User: The target is the CRISPR-associated protein Cas5 from Bacillota.

Target sequence: MKGVIFDVEGKFAHFRKIYTNSSSLSYSVPPRTTVQGMIAAMFGLPRDSYYEQWSSRYLHIAVKKNSRTYSMTQTVNYIKAVSTGELNQPKEHTQIPFEIIAGIDRVSYRIYVAFEEEAKTLELSKRVRKEMFAYPPTLGTAFFLADVTYVADVDFIEKAALEFVPVSTVIQTDKVQELKVEEFTLLREKMPRDFECDRTLLPACSYFVEGSGLPLQVKLHSHSSCWLVQYNQQQEYITFM

Starting binder: QEERREEFRRILELAEELYQEYLESGPNRKEFPLKLYEEYKGIDDRFSEEDFLALIMSPLFYVIMEDFLERAERYLQ

Predicted structure:
């Protein structure tokens, strides 16, 4: 299956968690829905116009952390005034937690993309190579602009993983039959995957994430696939979100 | 595609206005900039009013805006 690989890098990220009781927390990696929106913005598609035709059935996305990330939680105190009387007798402070994702030098993710329609994969490759974006990519919020770096055009080769393989990307937990327990920073994240046409989120999926971007050693269920890719004198196994 | 380019120009104008307001007032903002929030929400509706407030009141706000403006300038050239 034809694919394109590119890196997205920036100073900060905020991938807003939407399945918690706090909207100010962030995932450590972009959810599939965030990467979908980033690609749609690169193509210049109107807002809310692409959810069905670019669903996980037709647009395959994988994400790897290129480096360790960490979060900085900001707490802002605010007195919300709604009338002149309230200004004269201030209410108690409202604390607003806000999580910002950062790295040592930068936040960096490798994005692996394949459309079922090959012509769209080629068009994405062209836009990434030439930095031809209708809207510049962001790392979550509109103010966190990203640099995009072309990495390679590739062929993703479908493989079973009945023996342990090193999967370098985030992995749906439901695909994993067995995971080697070693000195890894293993995280589980419940992230959005797809939208309905009306921008209603479909149920979240659970993912394994390695905190430093190291490959996880996994066996997959016999009905699940990983994908072998070779580029720039390296070889990886990936899974699509 | 021209619609999305115009959307970016609007976010850039908003960022410049927010940053100028920060330079004049600093961390001593007394009032929520409702008009600017409504403009922002029209571009990126994933943030609540509280999230937007947390962003603009962040101790990192000037670093965030300097980085954004620098990258935006490179993108537009």
């Amino acid at each position: 299956m034809k694919g394109v690989i590119f890196d997205v890098e920036g100073k900060f990220a905020h991938f807003r968690k939407i399945y918690t009781n706090s909207s100010s927390l962030s995932y450590s990696v972009p959810p599939r829905t965030t990467v979908q929106g980033m690609i749609a913005a690169m193509f210049g598609l109107p807002r809310d116009s692409y959810y069905e035709q670019w669903s996980s059935r037709y647009l395959h996305i994988a994400v790897k952390k290129n480096s360790r990330t960490y979060s900085m939680t900001q707490t802002v105190n605010y007195i919300k005034a709604v009338s002149t009387g309230e200004l004269n007798q201030p209410k108690e402070h409202t604390q607003i937690p806000f999580e910002i994702i950062a790295g040592i030098d930068r936040v960096s993710y490798r994005i692996y993309v394949a459309f079922e329609e090959e012509a769209k994969t080629l068009e994405l490759s062209k836009r990434v190579r030439k930095e031809m974006f209708a809207y510049p990519p962001t790392l979550g919020t509109a103010f966190f602009l990203a640099d995009v770096t072309y990495v390679a055009d590739v062929d993703f080769i479908e493989k079973a993983a009945l023996e342990f393989v090193p999967v370098s990307t985030v992995i749906q937990t439901d695909k994993v039959q067995e995971l080697k327990v070693e000195e890894f920073t293993l995280l589980r994240e419940k992230m959005p995957r797809d939208f309905e046409c009306d921008r209603t989120l479909l149920p979240a999926c659970s993912y394994f994430v390695e905190g430093s971007g190291l490959p996880l050693q996994v066996k997959l269920h016999s009905h699940s696939s990983c994908w072998l890719v070779q580029y720039n004198q390296q070889q990886e196994y990936i899974t699509f979100m | 595609q021209e619609e999305r380019r115009e959307e970016f120009r609007r976010i850039l104008e908003l960022a410049e206005e927010l940053y100028q307001e920060y330079l004049e007032s600093g961390p001593n903002r007394k009032e929520f900039p409702l008009k600017l929030y409504e403009e922002y929400k029209g571009i990126d509706d994933r943030f609540s009013e509280e999230d937007f407030l947390a962003l603009i009141m962040s101790p990192l706000f000037y670093v965030i805006m300097e980085d954004f403006l620098e990258r935006a300038e490179r993108y537009l050239q």

Advisor: Every structure and every effect on binding here is a computed prediction, not a measurement.

User: Is changing the binder's Glu7 to Arg, Phe8 to Leu and Leu60 to Ser neutral for binding?

Advisor: No, it's predicted to be very detrimental. In helix 1, Arg7 gives up a salt bridge with the target's Arg47, and the smaller Leu8 keeps Pro136 but loses Tyr135 and Leu145. Ser60's new hydrogen bond to the target's Gln74 apparently cannot compensate.

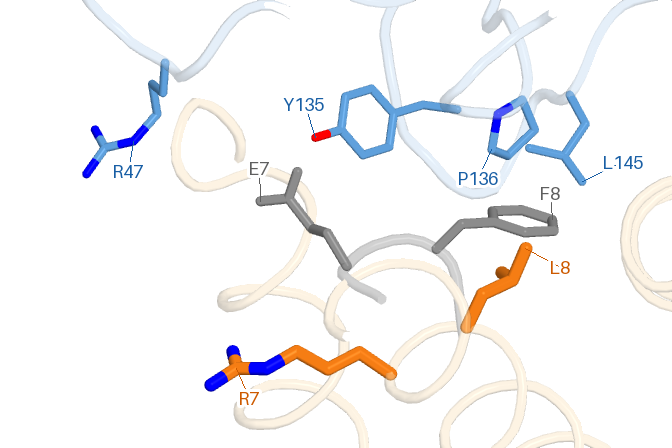
Phe8 to Leu and Glu7 to Arg near Arg47, Tyr135, Pro136 and Leu145, with old side chains gray, new ones orange and target residues blue. The close-ups each come from a single predicted structure, whose polar contacts are dashed; the text counts only contacts that most of the models share.

User: Should Val63 to Glu with Tyr75 to Phe be avoided?

Advisor: Not necessarily; the pair is predicted to be neutral. In helix 4, Glu63 keeps the target's Phe12 but loses Lys11. Phe75 gives up hydrogen bonds to the backbone of Phe133 and Ala134, resting against Phe133, Tyr135 and Pro136. The starting binder remains the best design so far.

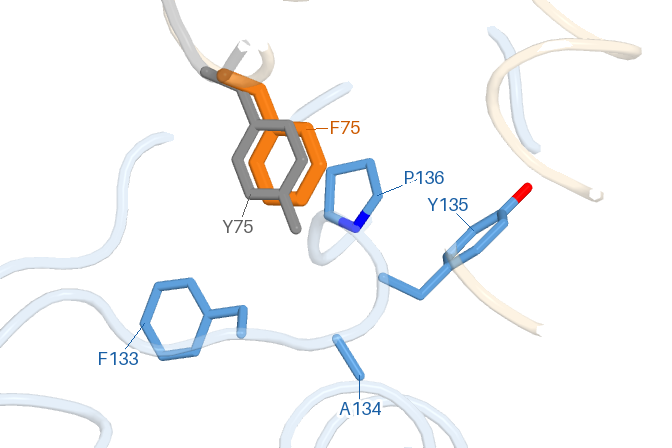
Tyr75 to Phe beside the target's Phe133, Ala134, Tyr135 and Pro136.

User: Does Gln1 to Gly, Phe8 to Glu and Ala54 to Leu make a tighter or looser binder?

Advisor: Much looser, by prediction, with no reliable placement on the target. Glu8 may bring charge into the nonpolar patch around Pro136, or Leu54 may crowd Ile96 and Phe98, but neither is tested alone.

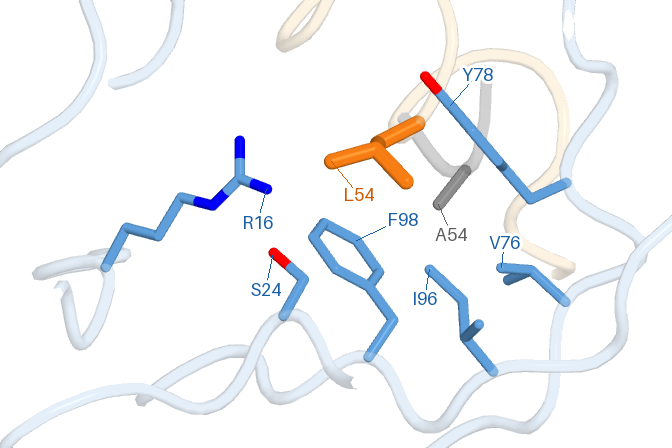
Ala54 to Leu near the target's Val76, Tyr78, Ile96 and Phe98.

User: Is Glu7 to Ile with Phe68 to Lys a neutral change?

Advisor: No, it's computed to be very detrimental. Ile7 loses the salt bridge to the target's Arg47. Lys68 still reaches Phe143 and Leu145 and hydrogen-bonds to Ala142's backbone, but this greasy surface probably suits a ring better than a charge.

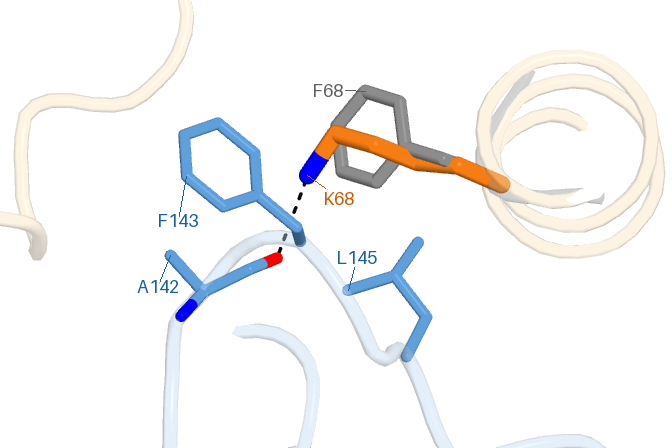
Phe68 to Lys beside the target's Ala142, Phe143 and Leu145.

User: Should Arg4 to Tyr with Pro59 to Val be avoided?

Advisor: Yes, predicted binding drops sharply, and the mutant has no dependable docked position. Arg4 lay against the target's Ala41, Gly44, Leu45 and Tyr135, where a stiff ring may fit poorly. Pro59 only grazed Gln74 but may shape its loop.

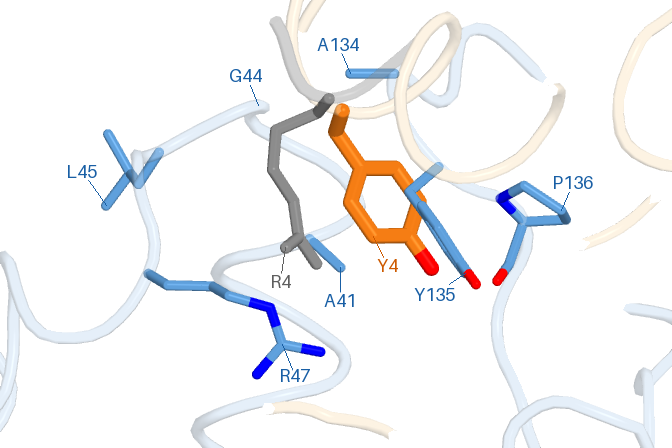
Arg4 to Tyr, laid onto the earlier pose, near the target's Ala41, Gly44, Leu45 and Tyr135.

User: With Asp45 to Tyr, Ser58 to Tyr and Ala72 to Val, is binding tighter or looser?

Advisor: Much looser in the model. Tyr45 trades a salt bridge with the target's Arg199 for contact with Arg47, Tyr58 finds no lasting partner, and Val72 stays marginal. The binder also shifts, so the lost charge is only one possible cause.

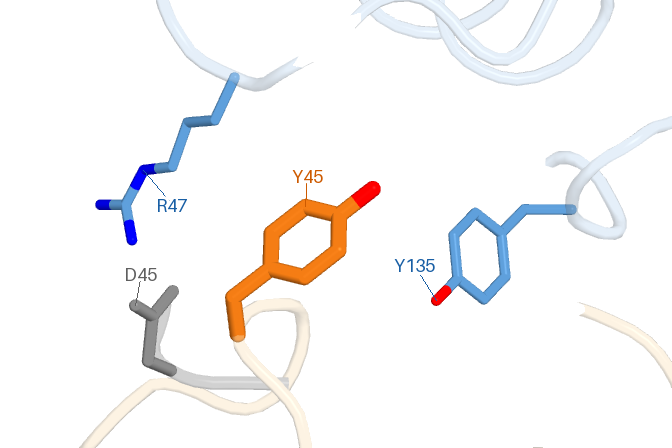
Asp45 to Tyr near the target's Arg47 and Tyr135, with the old binder laid onto the new pose.

User: Are Ile43 to Tyr, Phe47 to Leu and Tyr75 to Phe neutral together?

Advisor: No, they're predicted to be beneficial, and this becomes the best design so far. Tyr43, in helix 2, trades a backbone hydrogen bond to the target's Arg47 for packing against Tyr135 and Pro136, which Phe75 also touches. Leu47 leaves His14, Phe98 and Thr141 for Ala142, and the binder's Asp45 gains a salt bridge with Arg47. No single substitution can take the credit.

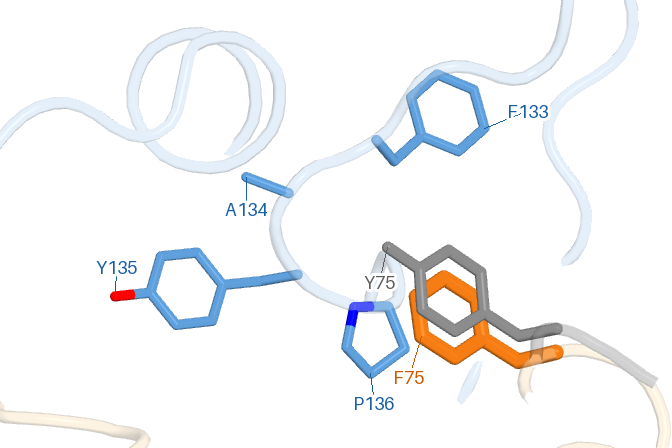
Tyr75 to Phe by the target's Phe133, Ala134, Tyr135 and Pro136.

User: Should Phe8 to Gln with Leu36 to Met be avoided?

Advisor: Yes, computed binding falls steeply. Gln8 still meets the target's Pro136, while Met36 loses a faint contact with Phe143. Those contacts explain little, though every mutant replacing Phe8 has fared badly, suggesting its ring matters.

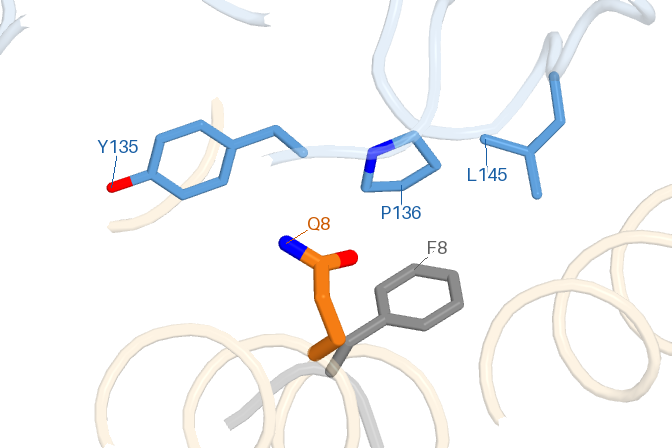
Phe8 to Gln near the target's Tyr135, Pro136 and Leu145.

User: Does Asp44 to Met with Phe52 to Trp bind tighter or looser?

Advisor: Looser, as predicted. Met44 presses against the target's Ala142 and Phe143, where Asp44 only skimmed the surface, and Trp52 keeps Phe143. The added bulk may disturb neighbors, since the binder's Asp45 loses its bridge to Arg47.

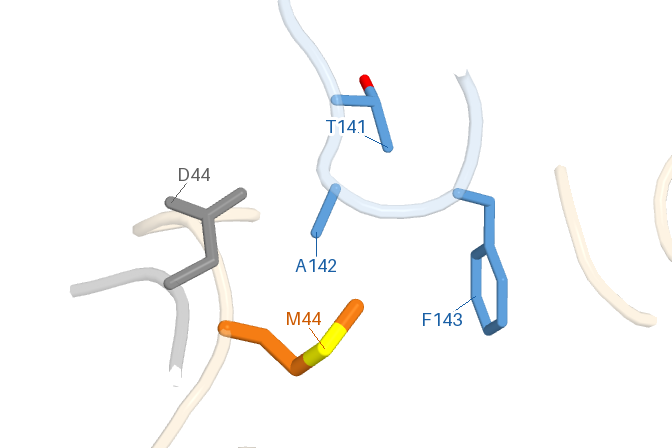
Asp44 to Met beside the target's Thr141, Ala142 and Phe143.

User: Is Phe52 to Ile with Ile64 to Met neutral?

Advisor: No, it's expected to be detrimental. Met64 adds the target's Ile100 to its contacts with Phe12 and Phe144, but Ile52, in helix 3, no longer reaches Phe143, and the binder's Tyr40 loses it too. Thinner coverage of that ring may be the cost.

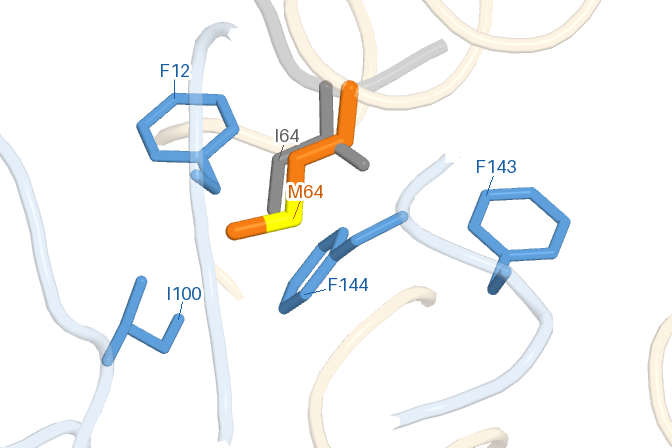
Ile64 to Met among the target's Phe12, Ile100, Phe143 and Phe144.

User: Should Tyr40 to Trp be avoided?

Advisor: No, it boosts predicted binding and is carried forward. This helix 2 residue loses its hydrogen bond to the backbone of the target's Ala142 but still lies against Ala142 and Phe143, which the broader ring probably covers better. The binder's Glu7 also gains a hydrogen bond to Tyr135.

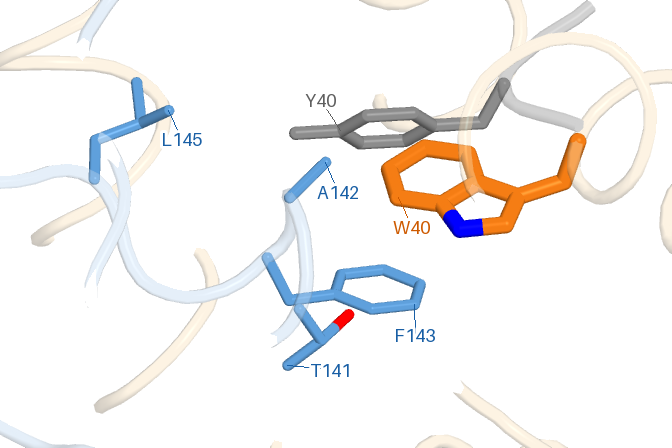
Tyr40 to Trp beside the target's Thr141, Ala142, Phe143 and Leu145.

User: Against the best design so far, is Asp45 to Glu with Arg74 to Asn tighter or looser?

Advisor: Far looser, by prediction. The longer Glu45 keeps the bridge to the target's Arg199, but loses Arg47 and approaches the like-charged Asp48. Asn74, lacking charge, drops the bridge to Asp147. Either could be responsible.

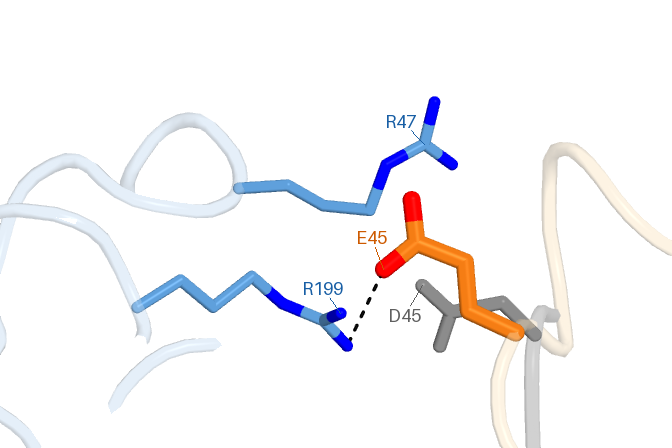
Asp45 to Glu near the target's Arg47 and Arg199.

User: Is Arg71 to Lys neutral?

Advisor: No, it's modelled as detrimental. Lys71, in helix 4, keeps both the bridge to the target's Asp147 and the contact with Leu145, even adding a hydrogen bond to Leu145's backbone. Its own contacts don't explain the decline, though the distant Glu7 loses Tyr135.

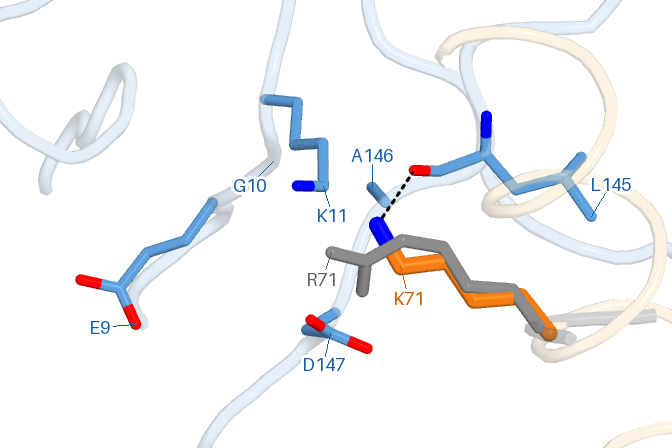
Arg71 to Lys near the target's Lys11, Leu145 and Asp147.

User: Should Ser48 to Asn be avoided?

Advisor: Yes, predicted binding drops. Either residue in this loop only brushes the target's Arg16. The effect may be indirect, as the binder's nearby Asp44 loses its hydrogen bond to Thr141.

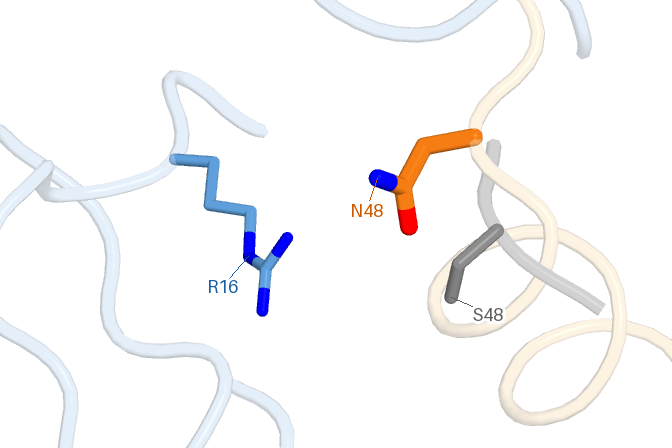
Ser48 to Asn near the target's Arg16, with the old binder laid onto the new pose.

User: Does Arg46 to Ser with Ser48 to Asn give a tighter or looser binder?

Advisor: Tighter, by prediction, so both are kept. Arg46 sat near the target's like-charged Arg199. Ser46 removes that repulsion and hydrogen-bonds to Thr141 and Gly140's backbone, while Asn48 remains peripheral. Since Asn48 alone was detrimental, Ser46 probably drives the gain.

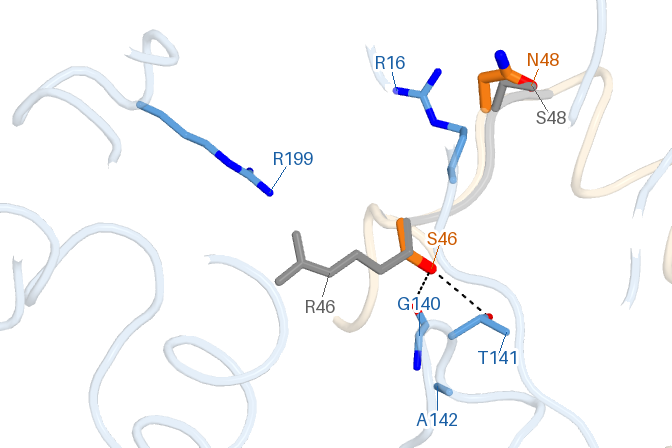
Arg46 to Ser and Ser48 to Asn near the target's Arg16, Gly140, Thr141 and Arg199.

User: Which design is best overall?

Advisor: That last mutant, predicted to bind far better than the start. It carries Trp40, Tyr43, Ser46, Leu47, Asn48 and Phe75.

Final sequence: QEERREEFRRILELAEELYQEYLESGPNRKEFPLKLYEEWKGYDDSLNEEDFLALIMSPLFYVIMEDFLERAERFLQ

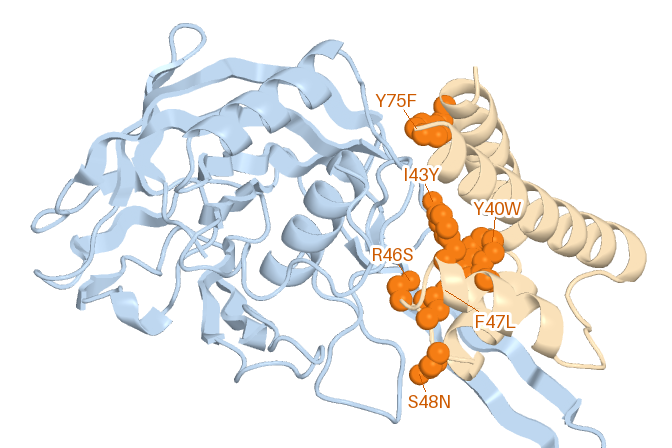
The final complex, with the target pale blue, the binder pale orange and changed side chains as orange spheres.

User: What does this target want from a binder?

Advisor: The predictions favor nonpolar cover for the target's Ala142 to Leu145, supplied by the binder's Trp40, Leu47, Phe52, Leu55, Ile64 and Phe68, and aromatic rings at binder positions 8, 43 and 75 around Tyr135 and Pro136. They favor Asp45 between the target's Arg47 and Arg199, a small hydrogen-bonding residue at 46, Arg71 and Arg74 facing the target's Asp147, and Glu7 beside Tyr135.

They disfavor Lys71, and Asn48 without Ser46. With less certainty, because these substitutions came in groups, they also argue against replacing Phe8, Phe52 or Asp45, putting charge at 68, or adding bulk at 44 or 54.